# Reading a minibinder interface on a Hyphomicrobiales thioesterase

The surface covered on this thioesterase ran from its N-terminal helix, along an exposed strand edge and the neighboring sheet, to a loop near its C-terminus. The binder was a 72-residue miniprotein.

Target sequence: MTLAPTLLESLPISRAIVAPEWIDGNDHMNACYYLAIIKEPAIEAHNAWDYGVDFRVRTGESNFVLESHVRHFRELKLGDPLLVSTRIVDLDDKRLHLAFEIHNEREAYLAAVAEYVTIHVRMAPPAARPFPAELRDRLERIKAAHERVPMASEARGRLRLSIHTRPGQ

Starting binder: MISVDRGGYRYMLVNEPDDDGVVALFVELPSGKVFGLAVPLSDFADDDDDDAETRLRRIAEKLTPELDAFLR

Backbone model:
């Protein structure tokens, strides 16, 4: 038995450390910097999915953030070591819904959940475009694999963003 | 939350089981890379009273040779 396909489609986990520039005058993490925490994790995950910098250089296509949301559960302090998961929650023909769980590694708690809705674009000239078929298929497989991994209990059923809108719903 | 080291890997239970008894397991490789996997925690009990740490040790015992084989 080989784990290679499972590991490649496993939940990406990135490391971070709460930086001094993220701390306010109350010695706690400033809420506006929670999106800064997920910047590198988002990059790392997109690179792992072949939807990052190499993809953009090769195709001239990438993505832009349309919506973001952060739900805060527990405070973070300077120097806290973090584990950040990146999950594909959903997608359609051109949009991707991501969730990021931000865990304090030392104290073993969920600090926050961040979300993005992004849209696939051609960069020059800028225009929204459907995912190329191979990318769409790859992202669908990754989403299906991520669905098997439970979210943190505090976040289950509580994500706020959505890419699906139904008339009359 | 709780962790076990085995064979150069670190296994971390991150959340409570879902309704199907499945947990998210974070696994740190010797390289320092970390991945999240789904594990049916309920399948790793000899006794319904086995605590999460005991089950995690069994998970580590099972997964370590599989990871070794994959990475070799």
């Amino acid at each position: 038995m080989t784990l290679a396909p499972t590991l490649l489609e496993s939940l990406p986990i990135s490391r971070a450390i709460v930086a001094p520039e993220w701390i306010d005058g109350n010695d706690h993490m400033n809420a506006c910097y929670y999106l800064a925490i997920i910047k590198e994790p988002a990059i790392e995950a997109h690179n792992a999915w072949d939807y990052g910098v190499d993809f953009r250089v090769r195709t001239g296509e990438s993505n832009f953030v349309l919506e973001s949301h952060v739900r805060h559960f527990r405070e973070l302090k300077l120097g806290d070591p973090l584990l950040v998961s990146t999950r594909i929650v959903d997608l359609d023909d051109k949009r991707l819904h991501l969730a990021f769980e931000i865990h304090n590694e030392r104290e073993a708690y969920l600090a926050a959940v961040a979300e993005y809705v992004t849209i696939h674009v051609r960069m020059a000239p800028p225009a929204a475009r459907p995912f190329p078929a191979e990318l769409r298929d790859r992202l669908e497989r990754i989403k299906a694999a991520h669905e098997r991994v439970p979210m943190a209990s505090e976040a289950r059923g509580r994500l706020r963003l959505s890419i699906h809108t139904r008339p009359g719903q | 939350m709780i962790s076990v080291d085995r064979g150069g890997y670190r296994y971390m239970l991150v959340n409570e089981p879902d309704d199907d008894g499945v947990v998210a397991l974070f696994v740190e490789l010797p390289s320092g890379k970390v991945f999240g996997l789904a594990v049916p925690l309920s399948d790793f009990a000899d006794d319904d009273d086995d605590d999460a740490e005991t089950r995690l040790r069994r998970i580590a015992e099972k997964l370590t040779p599989e990871l070794d084989a994959f990475l070799r």

All structures were computed, and every effect on binding was judged from a model of the interface, with nothing measured. Each variant carried two binder mutations and was compared with the reference, meaning the best design so far.

## The binder's sheet, loop and helix

With F26L and F35L applied, binding was predicted to weaken sharply. Binder F26 had rested on target I13, L83 and H103, and F35 on target L7 and S10. The variant had no reliable docked position, perhaps because leucine, though hydrophobic, offers less surface than an aromatic ring.

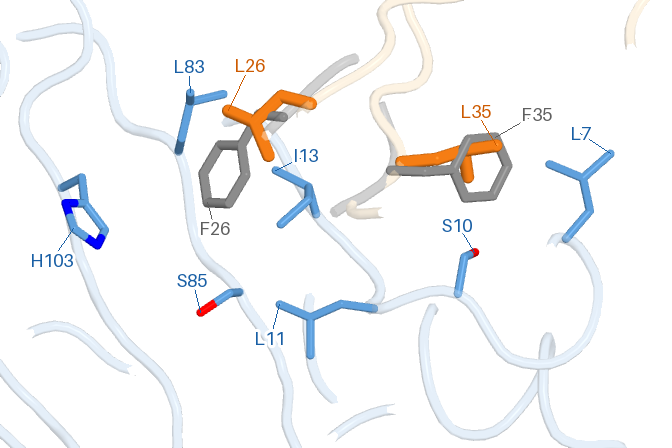
F26L and F35L near target L7, I13, L83 and H103, with old side chains gray, new ones orange and target residues blue. These views use one predicted model apiece and draw its polar contacts as dashes; some don't hold up in repeat predictions, and the text doesn't count them.

The binder with R10Q and E16K fell far short of the reference in the prediction. R10 had formed a salt bridge with target E105, which neutral glutamine cannot replace. E16 had hydrogen-bonded to target R156 through its backbone, and a lysine near that arginine may have been repelled.

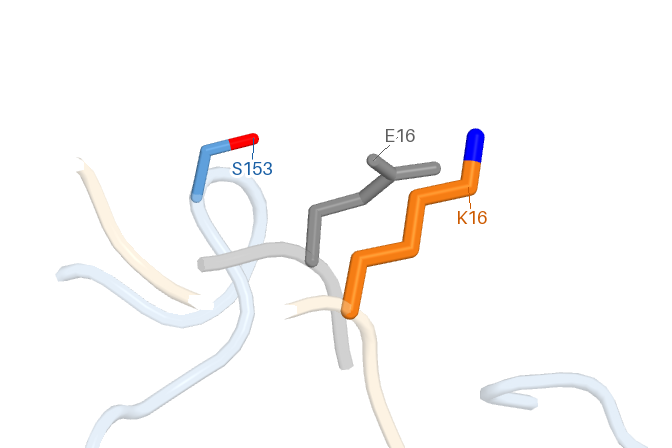
E16K beside target S153.

All told, the N15I and F70E variant was expected to bind much more weakly. N15 had hydrogen-bonded to the backbone of target P150 and M151, something an isoleucine side chain cannot do. F70 had covered target L3, A4 and L7. Without a credible new pose, the two effects could not be separated.

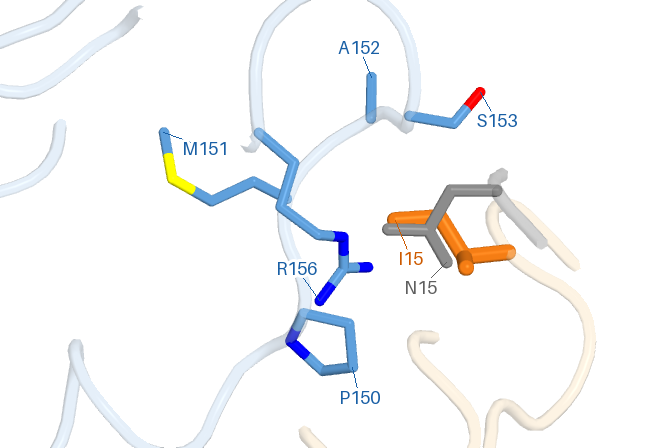
N15I beside target P150, M151 and A152.

The V34K and L67G variant looked like a far worse binder in the model. V34 had lain against target I13, and L67 against target L3. Lysine plausibly brought an unwelcome charge near target R15, while glycine removed a side chain and tends to destabilize helices.

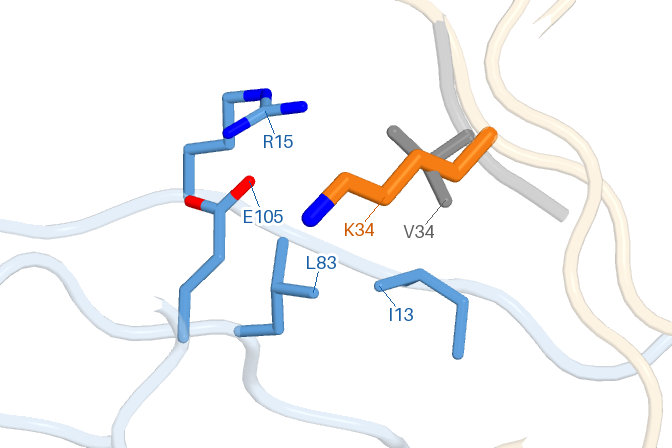
V34K, overlaid on the reference pose, with target I13 and R15.

When F26H and F70M were introduced, predicted binding dropped steeply, and the model could not settle on a pose. Histidine kept a ring at 26 but was probably too polar for target I13 and L83. Methionine offered a flexible chain where a ring had met the target's helix.

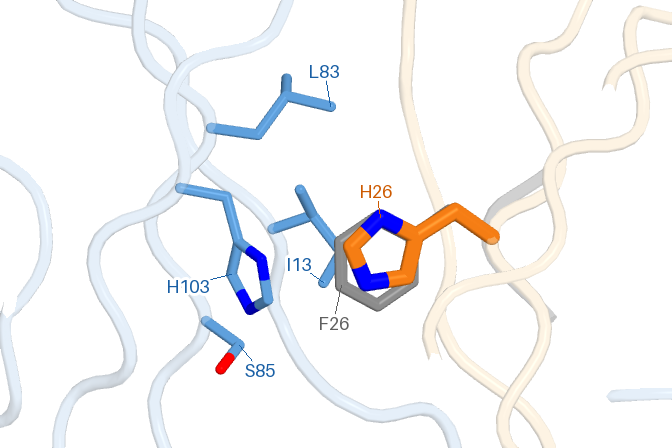
F26H among target I13, L83, S85 and H103.

The binder with E28L and F70Y was computed to trail the reference badly. E28 had paired with target R15 while sitting near the like-charged target E105. Leucine removed both attraction and repulsion, and the attraction may have mattered more. Tyrosine added only a hydroxyl at 70, with unknown effect.

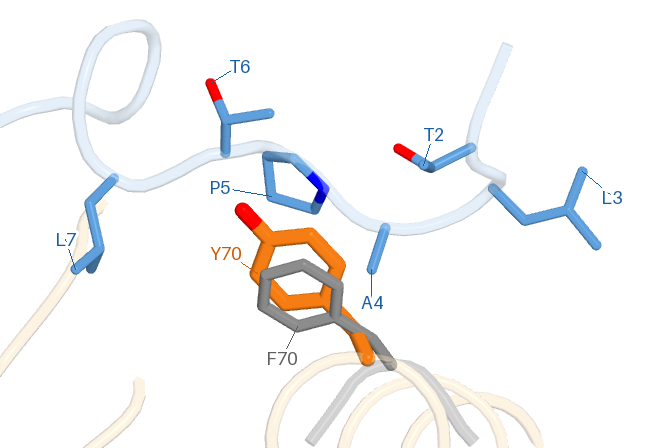
F70Y against target L3, A4 and L7.

## The strands facing the target's C-terminal loop

Overall, A24W with A38R gave far weaker predicted binding. A24 had only grazed target V149 and P150, while A38 had nestled against target R148 and V149. Two large side chains probably crowded this spot, and the arginine also brought positive charge toward target R148.

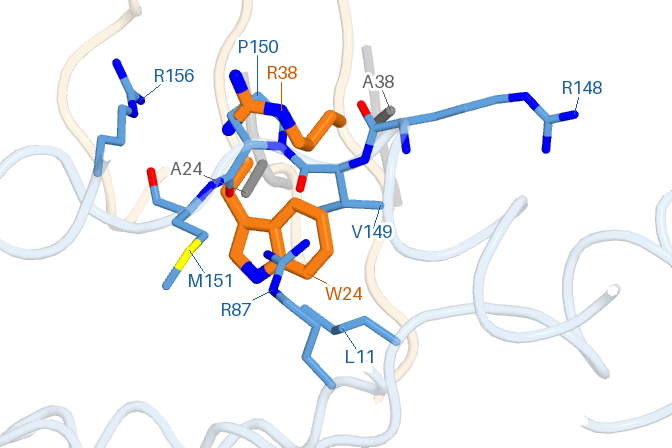
A24W and A38R, overlaid on the reference pose, with target R148, V149 and P150.

The V22A and F35N variant came across as a much poorer binder computationally. V22 had touched target P150, and F35 target L7 and S10. Both replacements shed nonpolar surface. As with F35L, losing the ring coincided with losing a dependable pose, though neither variant isolated it.

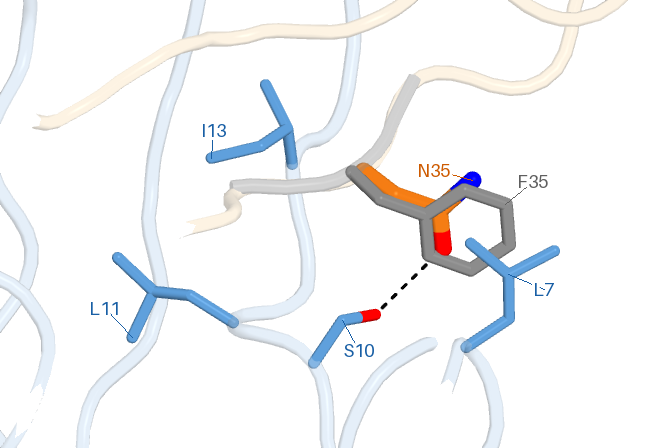
F35N near target L7, S10 and L11.

Once D18E and L67F were in place, the modelled interaction weakened greatly. D18 had leaned on target P150, and L67 on target L3. Both mutations preserved the general chemistry while adding size, so a poor fit was possible, but the old contacts did not explain so large a loss.

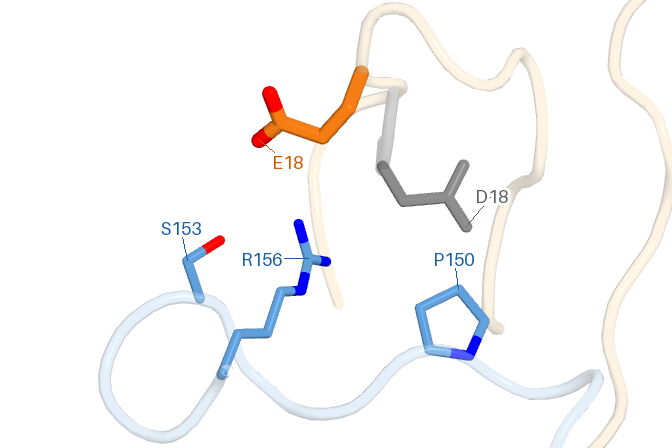
D18E, overlaid on the reference pose, near target P150, S153 and R156.

## The helix and the interface edges

The binder carrying E16D and E66R was predicted to underperform the reference by a wide margin. Aspartate could in principle have kept the backbone hydrogen bond to target R156. E66 had lain against target L3, and arginine reversed its charge. These contacts offered no clear cause.

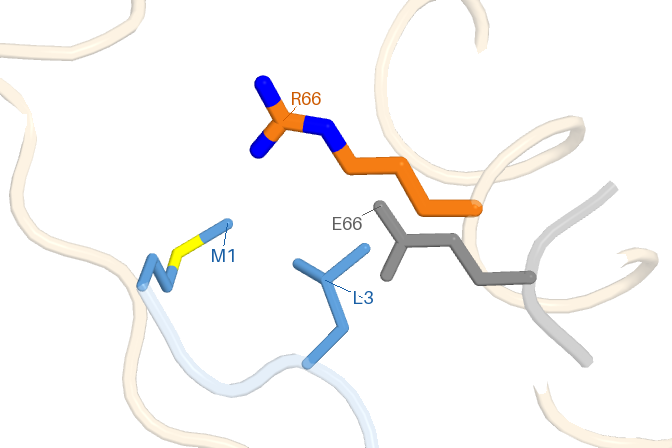
E66R beside target M1 and L3.

Taken together, A24D and L37F were expected to weaken binding severely. Both sites had been marginal, with A24 brushing target V149 and P150, and L37 brushing target S10 and V149. Aspartate may have been costly to bury, and phenylalanine may have disturbed the binder's own packing.

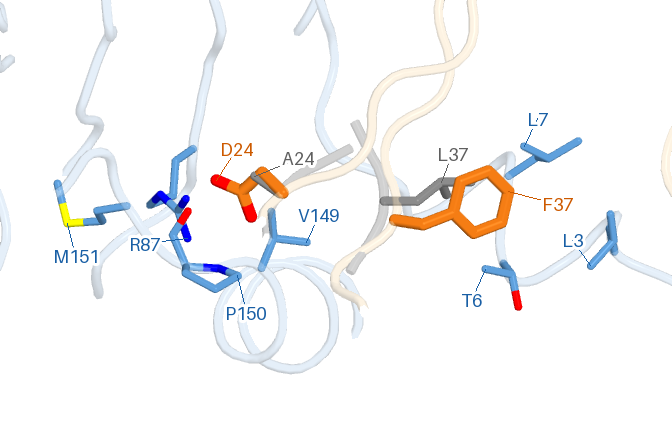
A24D and L37F, overlaid on the reference pose, near target L7, V149 and P150.

In the model, the A38E and F70Q variant appeared far inferior to the reference. Glutamate might have paired with target R148, but no trustworthy complex emerged. Position 38 perhaps lacked room for a long side chain of either charge. Glutamine meanwhile replaced the ring facing target L3, A4 and L7.

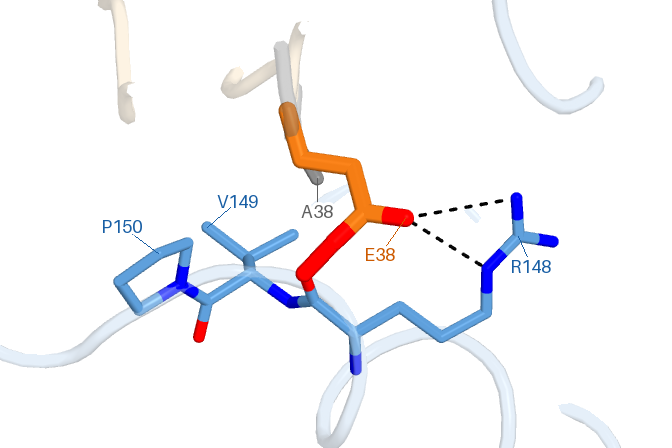
A38E beside target R148, V149 and P150.

With N15A and A38Y, the computed interaction became much weaker. Alanine could not supply the hydrogen bonding from N15 to the backbone of target P150 and M151. Tyrosine put a bulky ring where a methyl group had met target R148 and V149, again suggesting crowding.

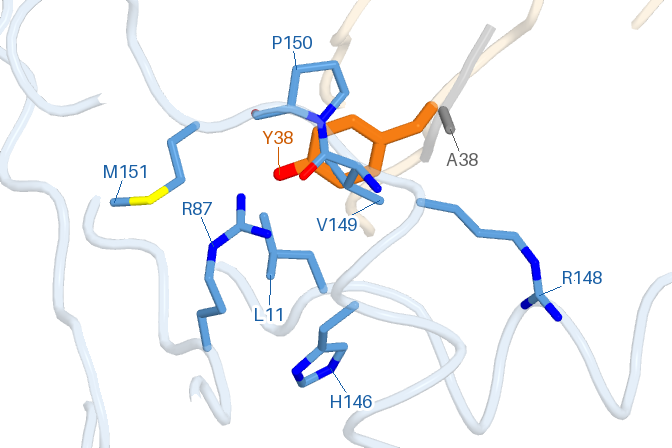
A38Y, overlaid on the reference pose, near target R148, V149 and P150.

The binder with M1Q and E66S lagged far behind the reference in predicted binding. Binder M1 had sat on target A108, and E66 on target L3. Glutamine was more polar and serine shorter, so both may have loosened peripheral packing. The starting design was still the reference.

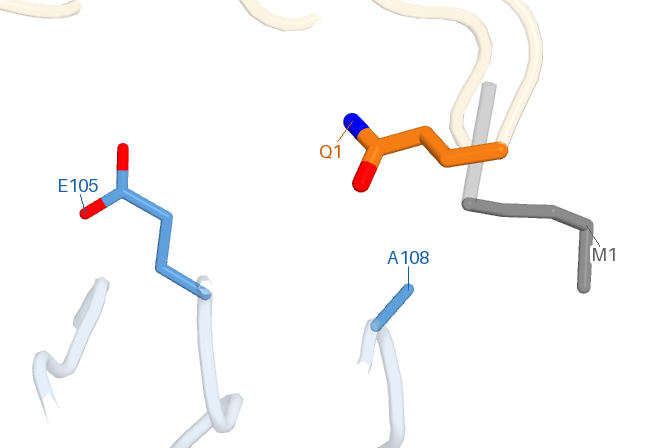
Binder M1Q near target E105 and A108.

## Contacts with the target's helix, loop and sheet

On balance, the A38P and F70E variant was predicted to bind more strongly, and it became the reference. P38 kept alanine's contacts with target R148 and V149, where a compact, rigid ring plausibly fitted well. E70 only skimmed target A4, P5 and T6.

Packing along the target's N-terminus also shifted. Binder L67 lost target L3, while binder F44, L63 and E66 picked up target L3, A4 and T2, respectively. F70E had earlier fared badly alongside N15I, so its partner mutation mattered, but neither change here could be credited alone.

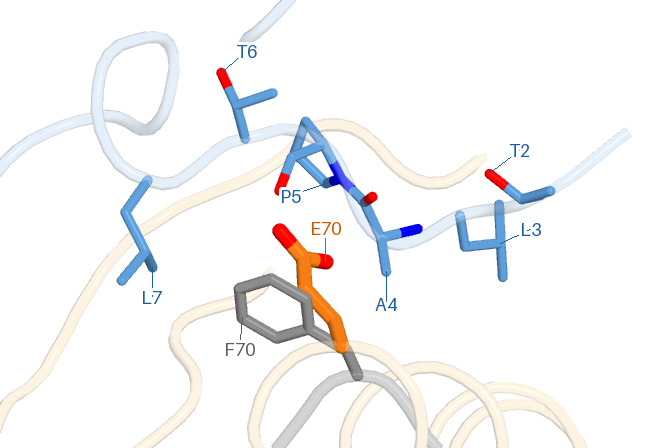
F70E beside target A4, P5 and T6.

The M1F and V34L variant looked like a better binder than this new reference in the model, and both mutations were carried forward. Binder M1 had been touching target L83 and A108, whereas F1 met target H103 and A108. V34 had packed on target I13 and shared a backbone hydrogen bond with it. L34 no longer showed that bond but reached both target I13 and R15. Larger hydrophobic side chains probably covered this face more fully.

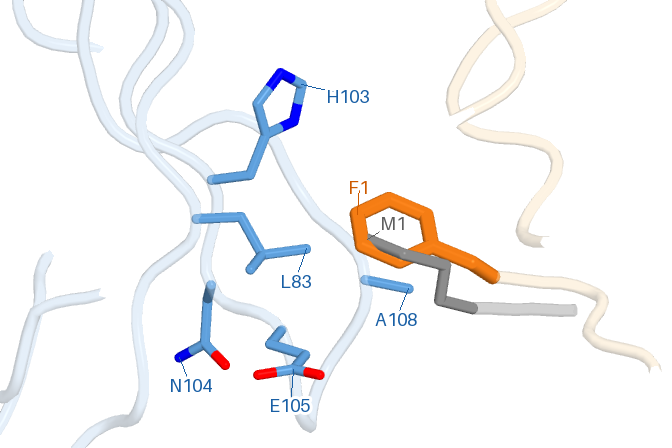
Binder M1F near target L83, H103 and A108.

When E28G and L71E were added, predicted binding fell heavily. G28 lost the salt bridge to target R15, and E71 lost leucine's faint touch on target L7. A new contact between binder N15 and target A152 did not compensate. The salt bridge was the likelier cause, consistent with E28L, although glycine may also have loosened the strand.

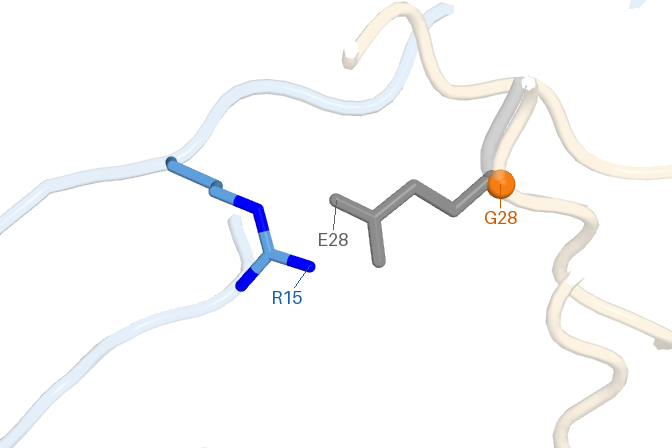
E28G opposite target R15.

The binder with P38Q and E66N was expected to do far worse than the reference, and it had no convincing pose. E66 had by then only brushed target M1 and L3, whereas P38 had packed against target R148 and V149. Suspicion therefore fell on another long side chain at 38.

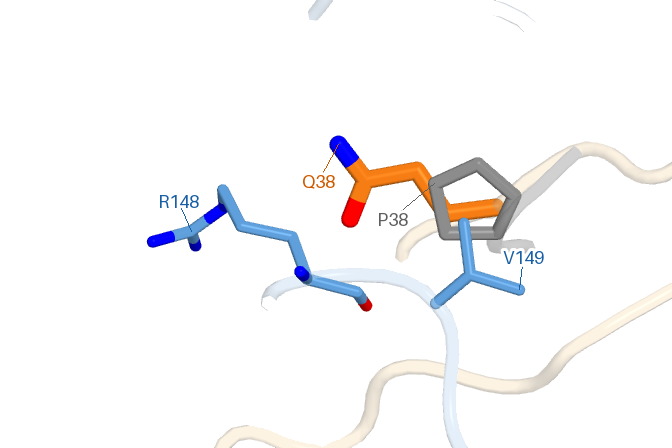
P38Q beside target R148 and V149.

## What this surface asks of a binder

The best design combined M1F, V34L, A38P and F70E. It was predicted to bind far better than the start, with a confidently modelled interface.

Final binder: FISVDRGGYRYMLVNEPDDDGVVALFVELPSGKLFGLPVPLSDFADDDDDDAETRLRRIAEKLTPELDAELR

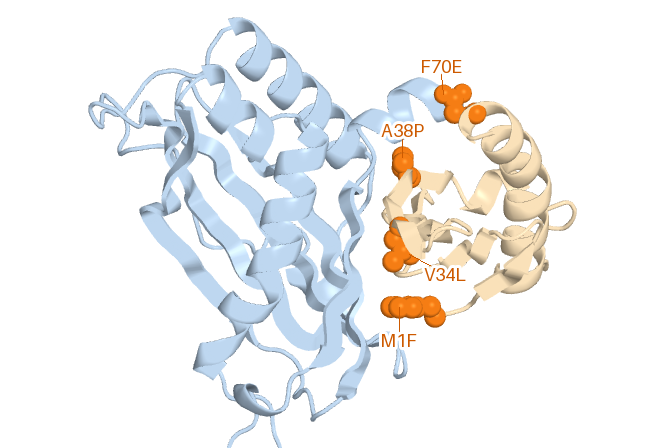
The final complex, with the target pale blue, the binder pale orange and side chains that differ from the start as orange spheres.

The predictions favored a binder strand paired with the target's strand edge, through a backbone hydrogen bond from binder G36 to target L11. Around it they favored hydrophobic cover: binder F26 on target I13 and L83, F35 on target L7 and S10, L34 on target I13 and R15, and F1 on target H103 and A108. An acid at binder 28 suited target R15.

At the target's C-terminal loop, they favored compact proline at binder 38, V22 against target P150, and N15 hydrogen-bonding to the backbone. At the target's N-terminus, binder L63 and L67 ended up on target M1 and L3, and position 70 did not need a ring, at least alongside P38.

The changes to avoid were long or bulky side chains at 38, bulk or charge at 24, lysine at 34, and loss of the phenylalanines at 26 and 35, the asparagine at 15 or the acid at 28. Because mutations always came in pairs, each of these preferences remained an inference.